Nanobody variants against a cytidyltransferase-like protein

The target is a cytidyltransferase-like domain-containing protein from the Patescibacteria group.

Target sequence: MRFTTEKIKTPDELARIVRALQAEGLTIVHCHGVFDLVHLGHVNYFEEAKKRGDFVYVGVIADAYVRKGPGRPWFSEIQRLTWVAALESVDYVVLNEEEGPWSLMRTIRPNLYTKGEDHLPMLADPSHGIHEDIRVMESIGGRVIFTPSLLIHSSDLFRSLGLERDR

Starting nanobody, numbered sequentially like the target: QVQLQESGGGLVQAGGSLRLSCAASGSIGPFAPSGWYRQAPGKQRELVAAILNGTDIVYANSVKGRFTISRDNAANTVYLQMNSLKPEDTAVYYCNVVTKDPGNVYEIYWGQGTQVTVSS

Predicted structure:
Amino acid sequence: MRFTTEKIKTPDELARIVRALQAEGLTIVHCHGVFDLVHLGHVNYFEEAKKRGDFVYVGVIADAYVRKGPGRPWFSEIQRLTWVAALESVDYVVLNEEEGPWSLMRTIRPNLYTKGEDHLPMLADPSHGIHEDIRVMESIGGRVIFTPSLLIHSSDLFRSLGLERDR
Amino acid sequence: QVQLQESGGGLVQAGGSLRLSCAASGSIGPFAPSGWYRQAPGKQRELVAAILNGTDIVYANSVKGRFTISRDNAANTVYLQMNSLKPEDTAVYYCNVVTKDPGNVYEIYWGQGTQVTVSS
């Protein structure tokens, strides 16, 4: 069993771990977000990422960079790091101390960066940070992938968990 | 494992026209996001035009009214009609398509680029 504090890393610590894992031929996946209140959509996001690589780390946006308005985030960056670290599909967590994931990408150099498919429309906005995500990942020899998104409805949740309501 | 093949680039005088084509190696689906990008020397690659959900077309302000993106789903080909070309349009032009791989994730597939040079 891994305690959550064992999964929380600095960018430099994580970079060393990732380099060692990649030297063994392993694929490292970077997930990114605020994760103020983790829900099934976030769990799905991390599980889809874990299907595409050997290790998943999550960059959690620091309090100073959350753009959710007054009273947000509801949970501090330490609480959000710890909460995300508790998830089975998450191998490491790291604080993201800037507006986008770009410094972490350059420092850690993951193989893959994941976004949900719900972000595909952002490709049409020339000013959206997704274009920088793509450029930075390409510059380090990695790729951006878009994983299936989970739309949360109670009936769909029951079906995905194998709890059918027919009959 | 989609492969993209670009054609139609070249040298043209200012005021001229070119039509770029980007042929995909297989069906890319009628609603797969597709786009044209360009990179001039010393600059970052920038979006020129994109088709998102078949009818959602976006242009960069610098090309609006002069360039037209279109798509032939039967031919799995994306086009860029470039009219009233200016020296500032000189760049390597790349197409992309965002489509699902066998692992059921969307990935970005890029062409190798085609040079467009507009002389004054």

All structures and outcomes here come from a computational model, so they are plausible predictions that no experiment has checked.

What does K100R/N104G/E107D do to the starting nanobody, our first incumbent? In its CDR3 loop, Lys100 forms a salt bridge with target Glu117, Asn104 grazes the target, and Glu107 pairs with target Arg143 while resting on Ile145.

Prediction: The variant ranks lower. Both salt bridges survive, but the shorter Asp107 no longer lies against target Ile145. That may be the cost, though the three mutations cannot be separated here.

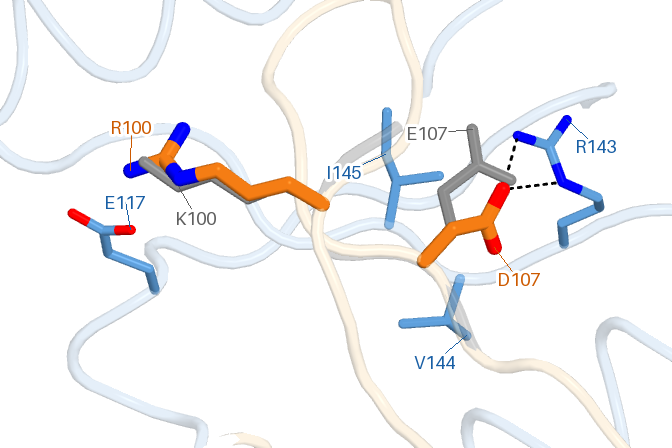
E107D and K100R near target Glu117, Arg143 and Ile145, with old side chains gray, new ones orange and target residues blue. Here and below, any dashes link polar atoms that lie close in one sampled model; the text follows the consensus of the predictions, so the two can differ.

How does L52I/Y106V/E107K fare? The binder's Leu52, in CDR2, touches target Pro121 and Ala124. Its Tyr106 lies against target Glu117, Leu120 and Phe146, and makes a backbone-to-backbone hydrogen bond with Phe146. Glu107 faces target Arg143.

Prediction: It ranks far lower, and the model finds no reliable placement for the binder. Valine offers much less surface than tyrosine, and lysine brings a positive charge toward an arginine. Either could contribute.

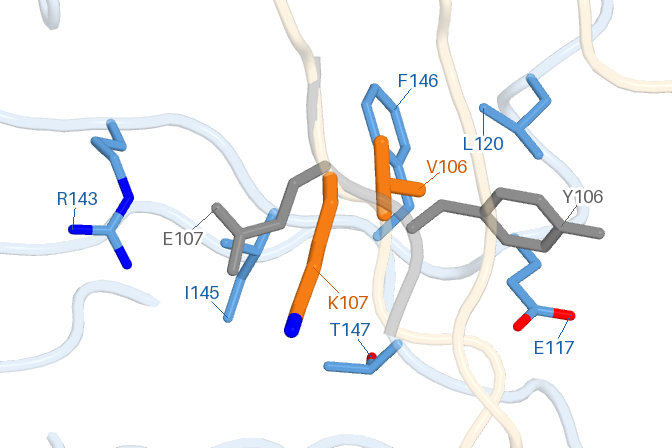
Y106V and E107K, laid onto the incumbent's pose, near target Glu117, Leu120, Arg143 and Phe146.

Consider K100N/Y106F, which changes the two binder residues that meet target Glu117, one by charge and one by packing. What follows?

Prediction: The pair is predicted to be harmful. Phe106 keeps the tyrosine's contacts, but Asn100 makes no lasting contact, and the binder's Gly103 loses its backbone hydrogen bond to target Arg52. These lost polar links are the likelier cause.

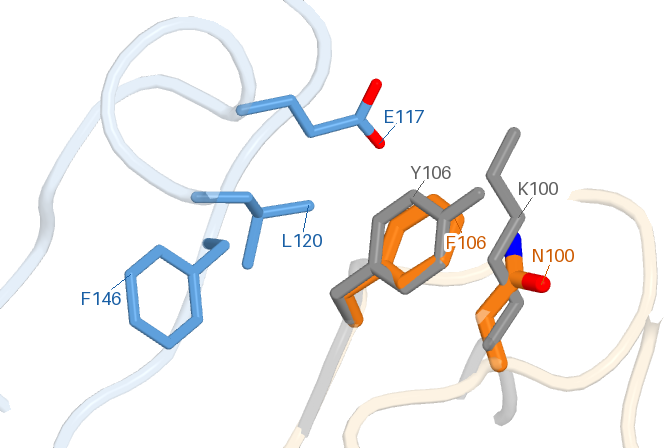
Y106F and K100N with target Glu117, Leu120 and Phe146.

The binder's Ile108, in CDR3, sits against target Ile134 and Phe146. What is the effect of I108F?

Prediction: This single mutation is predicted to be very harmful, leaving the docking uncertain. Both side chains are hydrophobic, so shape is the probable issue: a broad, rigid ring may not fit where isoleucine does.

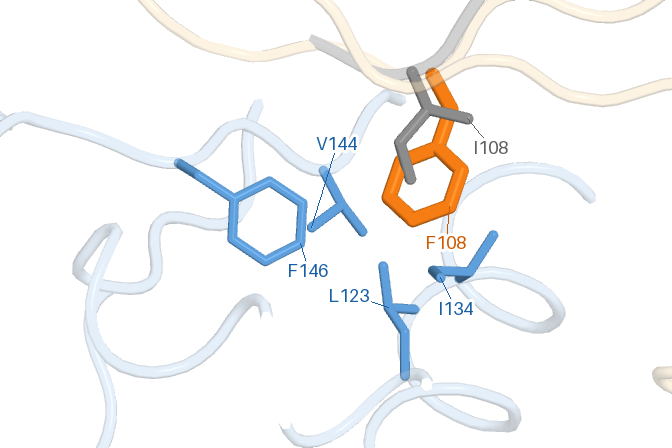
I108F with target Leu123, Ile134, Val144 and Phe146.

What about L52F/Y106A/E107D? It alters the binder's contacts with target Pro121 and Ala124, with Glu117, Leu120 and Phe146, and with Arg143 and Ile145, respectively.

Prediction: The variant ranks far lower and has no dependable binding geometry. Alanine removes the ring that covered target Leu120 and Phe146, a plausible cause, though the other mutations may share the blame.

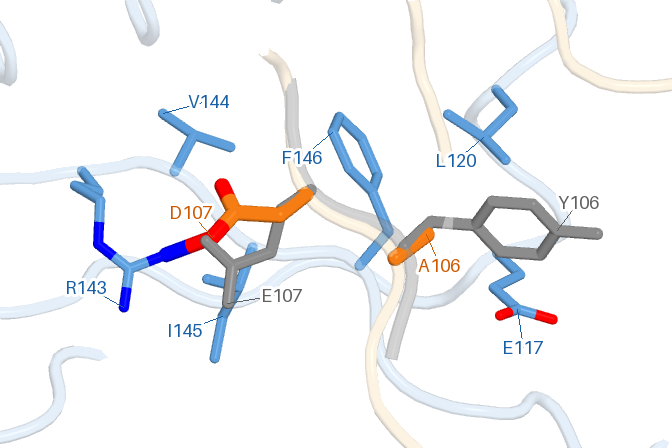
Y106A and E107D near target Leu120, Arg143, Ile145 and Phe146.

The binder's Asn104 only brushes target Arg52, Glu117 and Pro148. What does N104G do alone?

Prediction: It is predicted to be harmless but brings no gain, so the incumbent stays. Gly104 just grazes target Pro148, and the binder's Asp101 gains a salt bridge with target Arg52. The asparagine seems dispensable, which points to K100R or E107D as the first variant's problem.

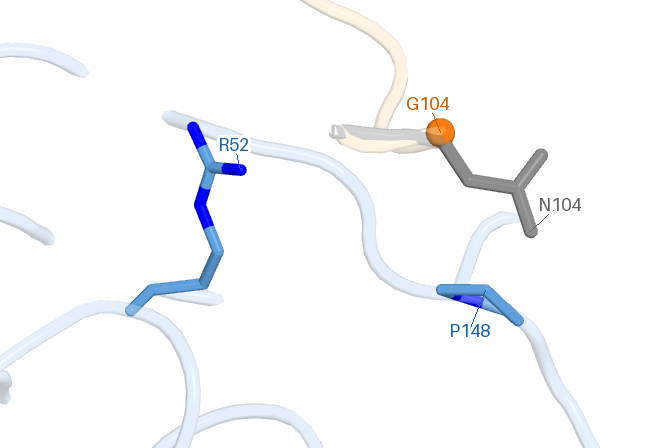
N104G with target Arg52 and Pro148.

In the binder's CDR1, Pro33 has no consistent contact with the target. How does P33Y compare?

Prediction: It ranks higher and becomes the incumbent. Tyr33 packs against helical target residue Leu123 and hydrogen-bonds to its backbone, while the binder's Trp110 gains packing on target Glu138. Tyrosine probably spans a gap that proline could not, supplying both a nonpolar ring and a hydroxyl.

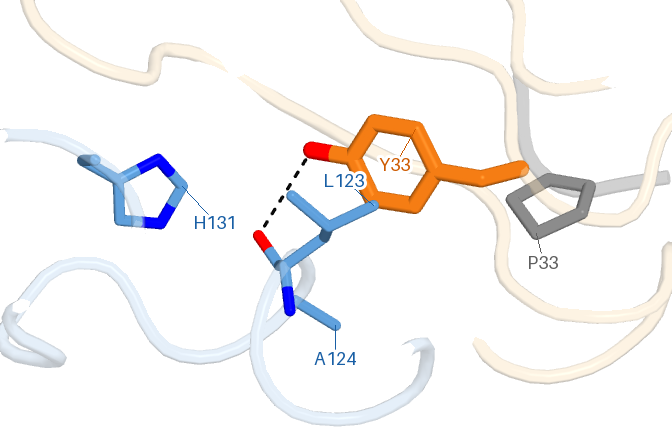
P33Y with target Leu123, Ala124 and His131.

The binder's Gly103 hydrogen-bonds through its backbone to target Arg52. What happens with G103S?

Prediction: The mutation is predicted to be helpful and is carried forward. Ser103 makes the same bond, so the contacts do not explain the gain. Serine is less flexible than glycine and may steady the loop.

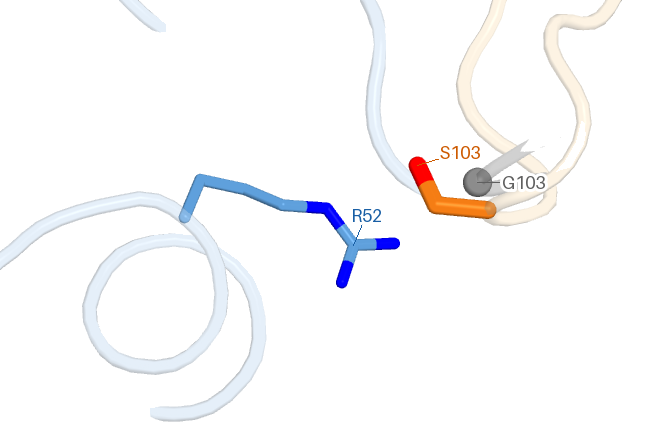
G103S with target Arg52.

Binder residues Tyr106 and Ile108 both lean on target Phe146, the first also reaching Leu120 and the second Ile134. Where does Y106L/I108V rank?

Prediction: Far lower. Val108 keeps its partners, but Leu106 loses target Leu120. Despite some new contacts elsewhere, the binder's Arg45 lets go of target Arg135 and Glu138, and its Ser103 releases target Arg52. Two smaller side chains may underfill this patch and shift the whole binder.

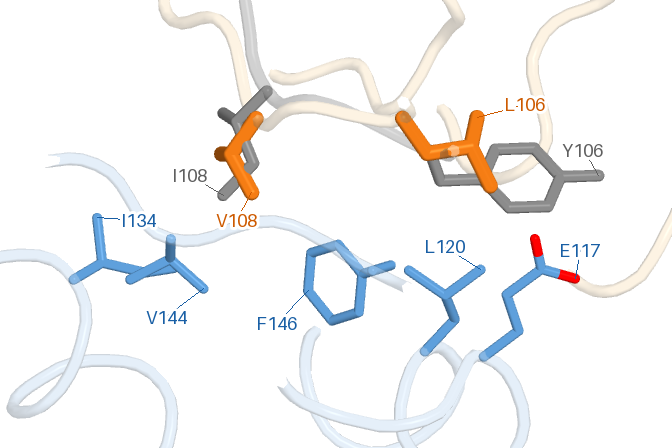
Y106L and I108V with target Leu120, Ile134 and Phe146.

What comes of Y33F/V58Y/S103P? The binder's Tyr33 bonds to target Leu123 and packs on it and Ala124, Val58 in CDR2 skims Ala124, and Ser103 bonds to target Arg52.

Prediction: Together they are predicted to be harmful. Phe33 still touches target Leu123 but has no hydroxyl to bond with, and Pro103 loses target Arg52. Tyr58 reaches target Pro126, while the binder's Leu47 loses that contact. The missing hydrogen bonds probably outweigh the new packing.

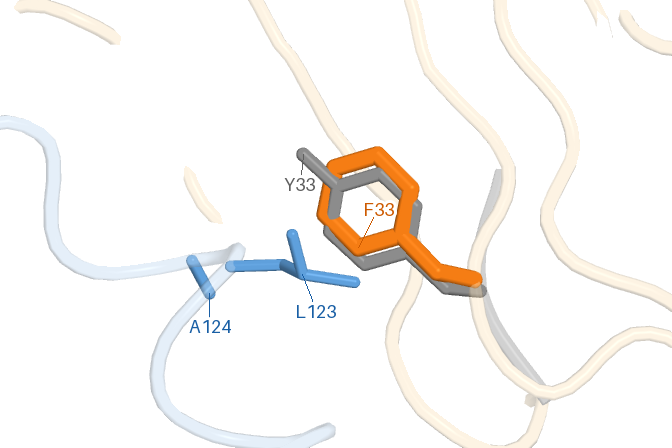
Y33F with target Leu123 and Ala124.

How does N104K/V105I/I108L perform? In the binder, Asn104 is at the edge of the interface, Val105 rests on target Arg52 and Ile145, and Ile108 on target Ile134 and Phe146.

Prediction: It ranks far lower. Leu108 keeps the same partners and Ile105 adds target Thr147, but the binder's Arg45 loses its bond to target Arg135 and its Glu107 slips off target Ile145. These changes hardly explain so large a drop. Leucine's different branching, or the new lysine near target Arg52, may matter.

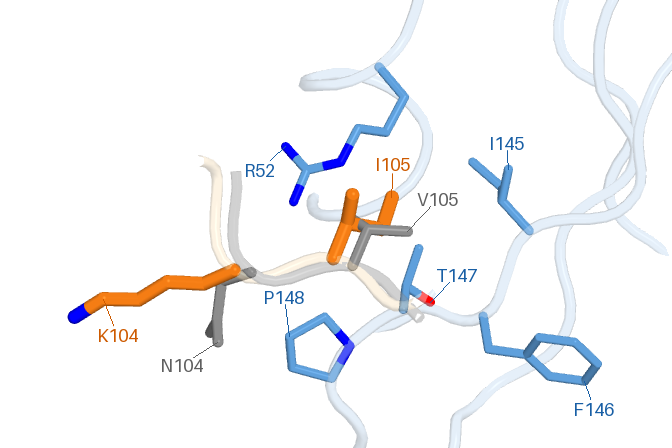
V105I and N104K near target Arg52, Ile145, Thr147 and Pro148.

Take Y33A/D56S/E107H. The binder's Tyr33 holds target Leu123, Asp56 in CDR2 has no regular partner, and Glu107 meets target Arg143 and Ile145. What is the result?

Prediction: The combination is predicted to be very harmful. Ala33 scarcely reaches target Leu123, and Ser56 remains uninvolved. His107 trades the salt bridge with target Arg143 for a hydrogen bond and loses Ile145. Reduced packing at both sites is a likely cause.

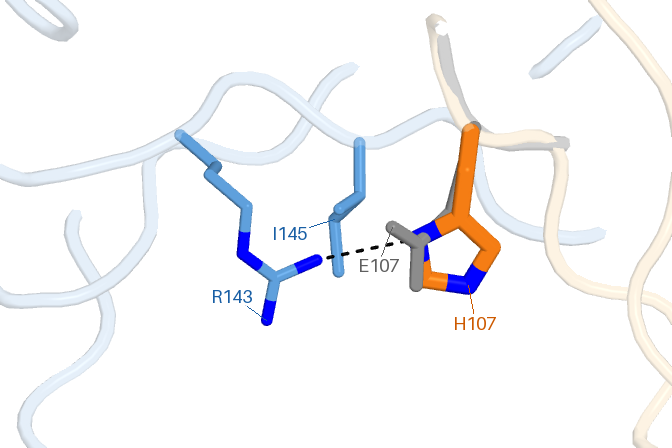
E107H with target Arg143 and Ile145.

In the incumbent, CDR3 residue Val98 only lightly touches target Leu120 and Leu123. What does V98G do?

Prediction: The variant ranks far lower, with no trustworthy placement on the target. Such faint contacts are unlikely to account for this. Valine suits a beta strand and probably supports the base of CDR3, which glycine would loosen.

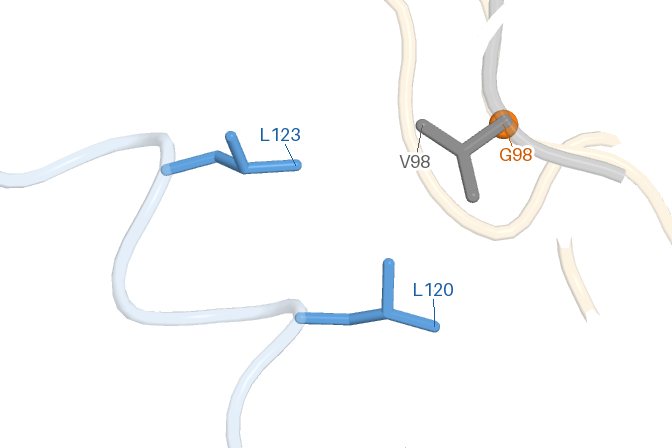
V98G with target Leu120 and Leu123.

How does I57T/E107Y compare? The binder's Ile57, in CDR2, makes no persistent contact, while Glu107 has its salt bridge to target Arg143 and touches Ile145.

Prediction: It ranks higher, and both mutations enter the incumbent. Tyr107 lies across target Arg143 and Ile145 and hydrogen-bonds to target Arg52, to which the binder's Ser103 also gains a bond. Thr57 stays out of contact. The ring's coverage may more than repay the lost salt bridge, although this variant does not isolate it.

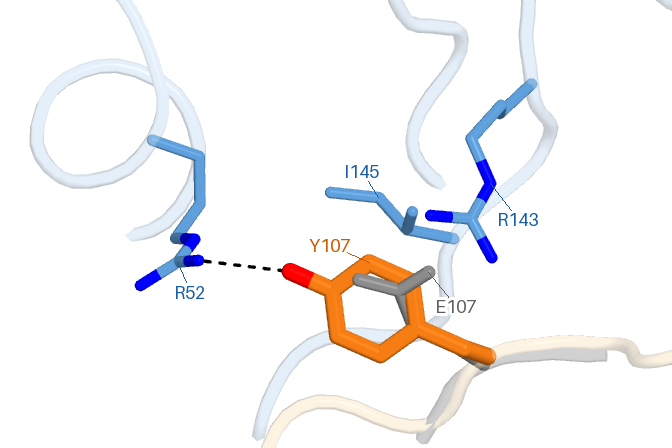
E107Y with target Arg52, Arg143 and Ile145.

With the binder's Tyr107 now engaging target Arg52, Arg143 and Ile145, what does Y107L change?

Prediction: The rank is about level, and the incumbent keeps tyrosine. Leu107 packs only against target Ile145, and the extra bond from the binder's Ser103 disappears. Nonpolar cover of Ile145 thus seems to matter more than the arginine contacts.

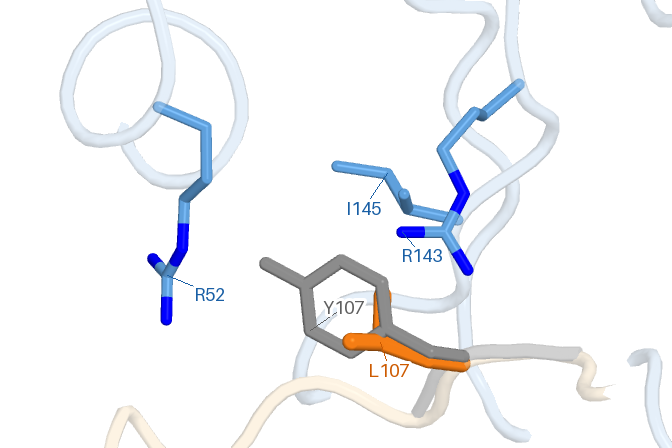
Y107L with target Arg52, Arg143 and Ile145.

What is the effect of I28F/T55G/V58S? The binder's Ile28 in CDR1 and Thr55 in CDR2 have no stable contacts, and Val58 rests on target Ala124.

Prediction: The set is predicted to be helpful, and all three are kept. Ser58 still touches target Ala124 and now hydrogen-bonds to its backbone. Binder residues Ala50 and Leu52 also settle against Ala124, and Leu47 against target His131, though Ser103 loses its extra bond. A small polar residue may let CDR2 sit closer, but Phe28 and Gly55, neither in contact, could help indirectly.

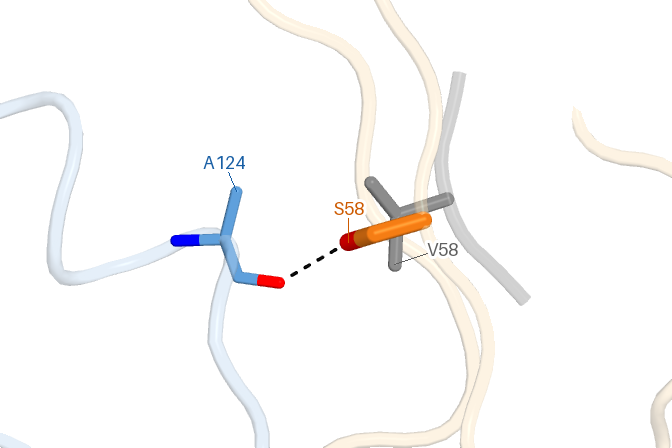
V58S with target Ala124.

The binder's Tyr106 still lies against target Glu117, Leu120 and Phe146. How does Y106H fare?

Prediction: It is predicted to be harmless, with no advantage, so tyrosine stays. His106 keeps the packing on target Leu120 and Phe146 and the backbone bond, and it hydrogen-bonds to target Glu117. A flat ring appears to be what this site needs.

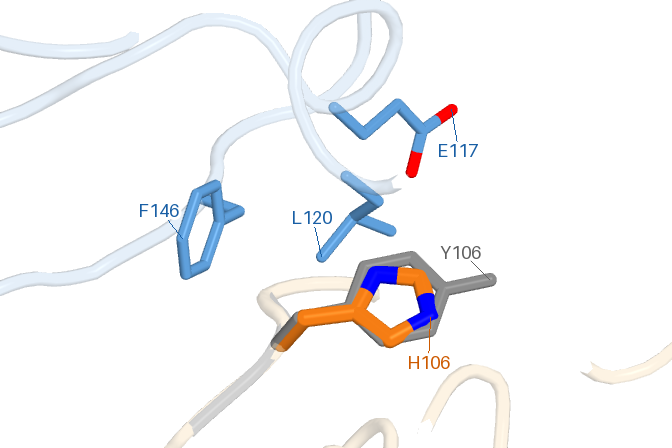
Y106H with target Glu117, Leu120 and Phe146.

What about N104F/I108A? The binder's Asn104 now skirts target Phe146 and Pro148, while Ile108 packs against target Ile134 and Phe146.

Prediction: This variant ranks far lower, and its docking is unresolved. Alanine probably leaves a hollow at the hydrophobic contact, although bulky Phe104 could also interfere.

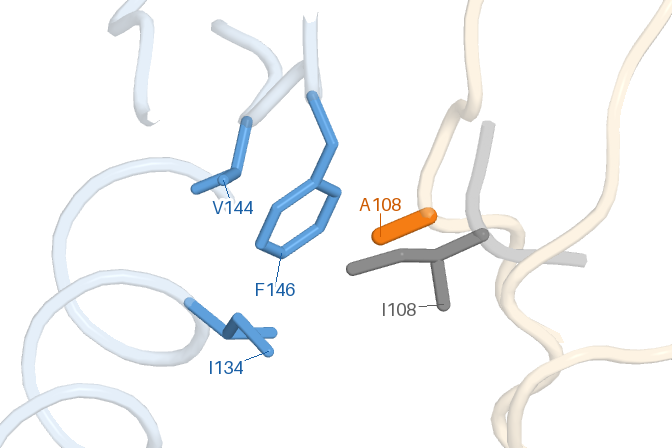
I108A with target Ile134, Val144 and Phe146.

The best design overall carries I28F/P33Y/T55G/I57T/V58S/G103S/E107Y. It ranks far higher than the start, and its modelled interface is confident.

Final sequence: QVQLQESGGGLVQAGGSLRLSCAASGSFGPFAYSGWYRQAPGKQRELVAAILNGGDTSYANSVKGRFTISRDNAANTVYLQMNSLKPEDTAVYYCNVVTKDPSNVYYIYWGQGTQVTVSS

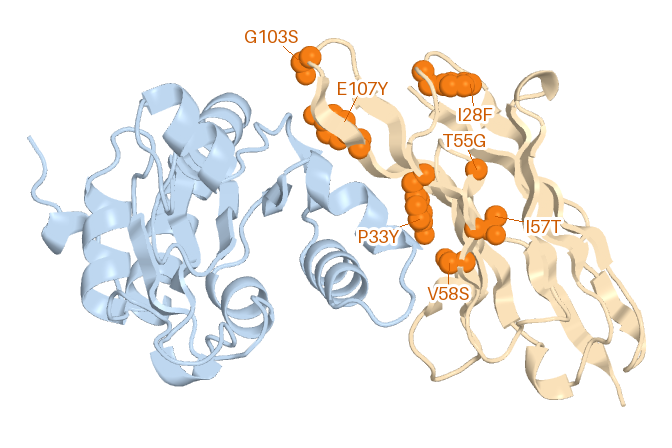
The final complex, with the target pale blue, the binder pale orange and side chains that differ from the start as orange spheres.

What does this target want from a binder? The predictions favor a closely fitted CDR3 over target Leu120, Ile134, Ile145 and Phe146. That means a ring at binder position 106, tyrosine or histidine, with its backbone bonded to Phe146, then tyrosine or leucine at 107 and isoleucine at 108. Serine is favored at 103, beside target Arg52.

Around target Leu123 and Ala124, the predictions favor hydroxyls that reach the backbone: Tyr33 and, less certainly, Ser58, with the binder's Leu47, Ala50 and Leu52 packing nearby. The framework contributes too, with Tyr37 against target His131, Gln44 and Arg45 against target Arg135, and Arg45 and Trp110 bonded to target Glu138.

The model argues against removing the binder's Val98 side chain or enlarging Ile108 to phenylalanine. Any other change at 108, a nonaromatic residue at 106, replacing Lys100 and losing the Tyr33 hydroxyl also look unfavorable, though each was tried only alongside other mutations.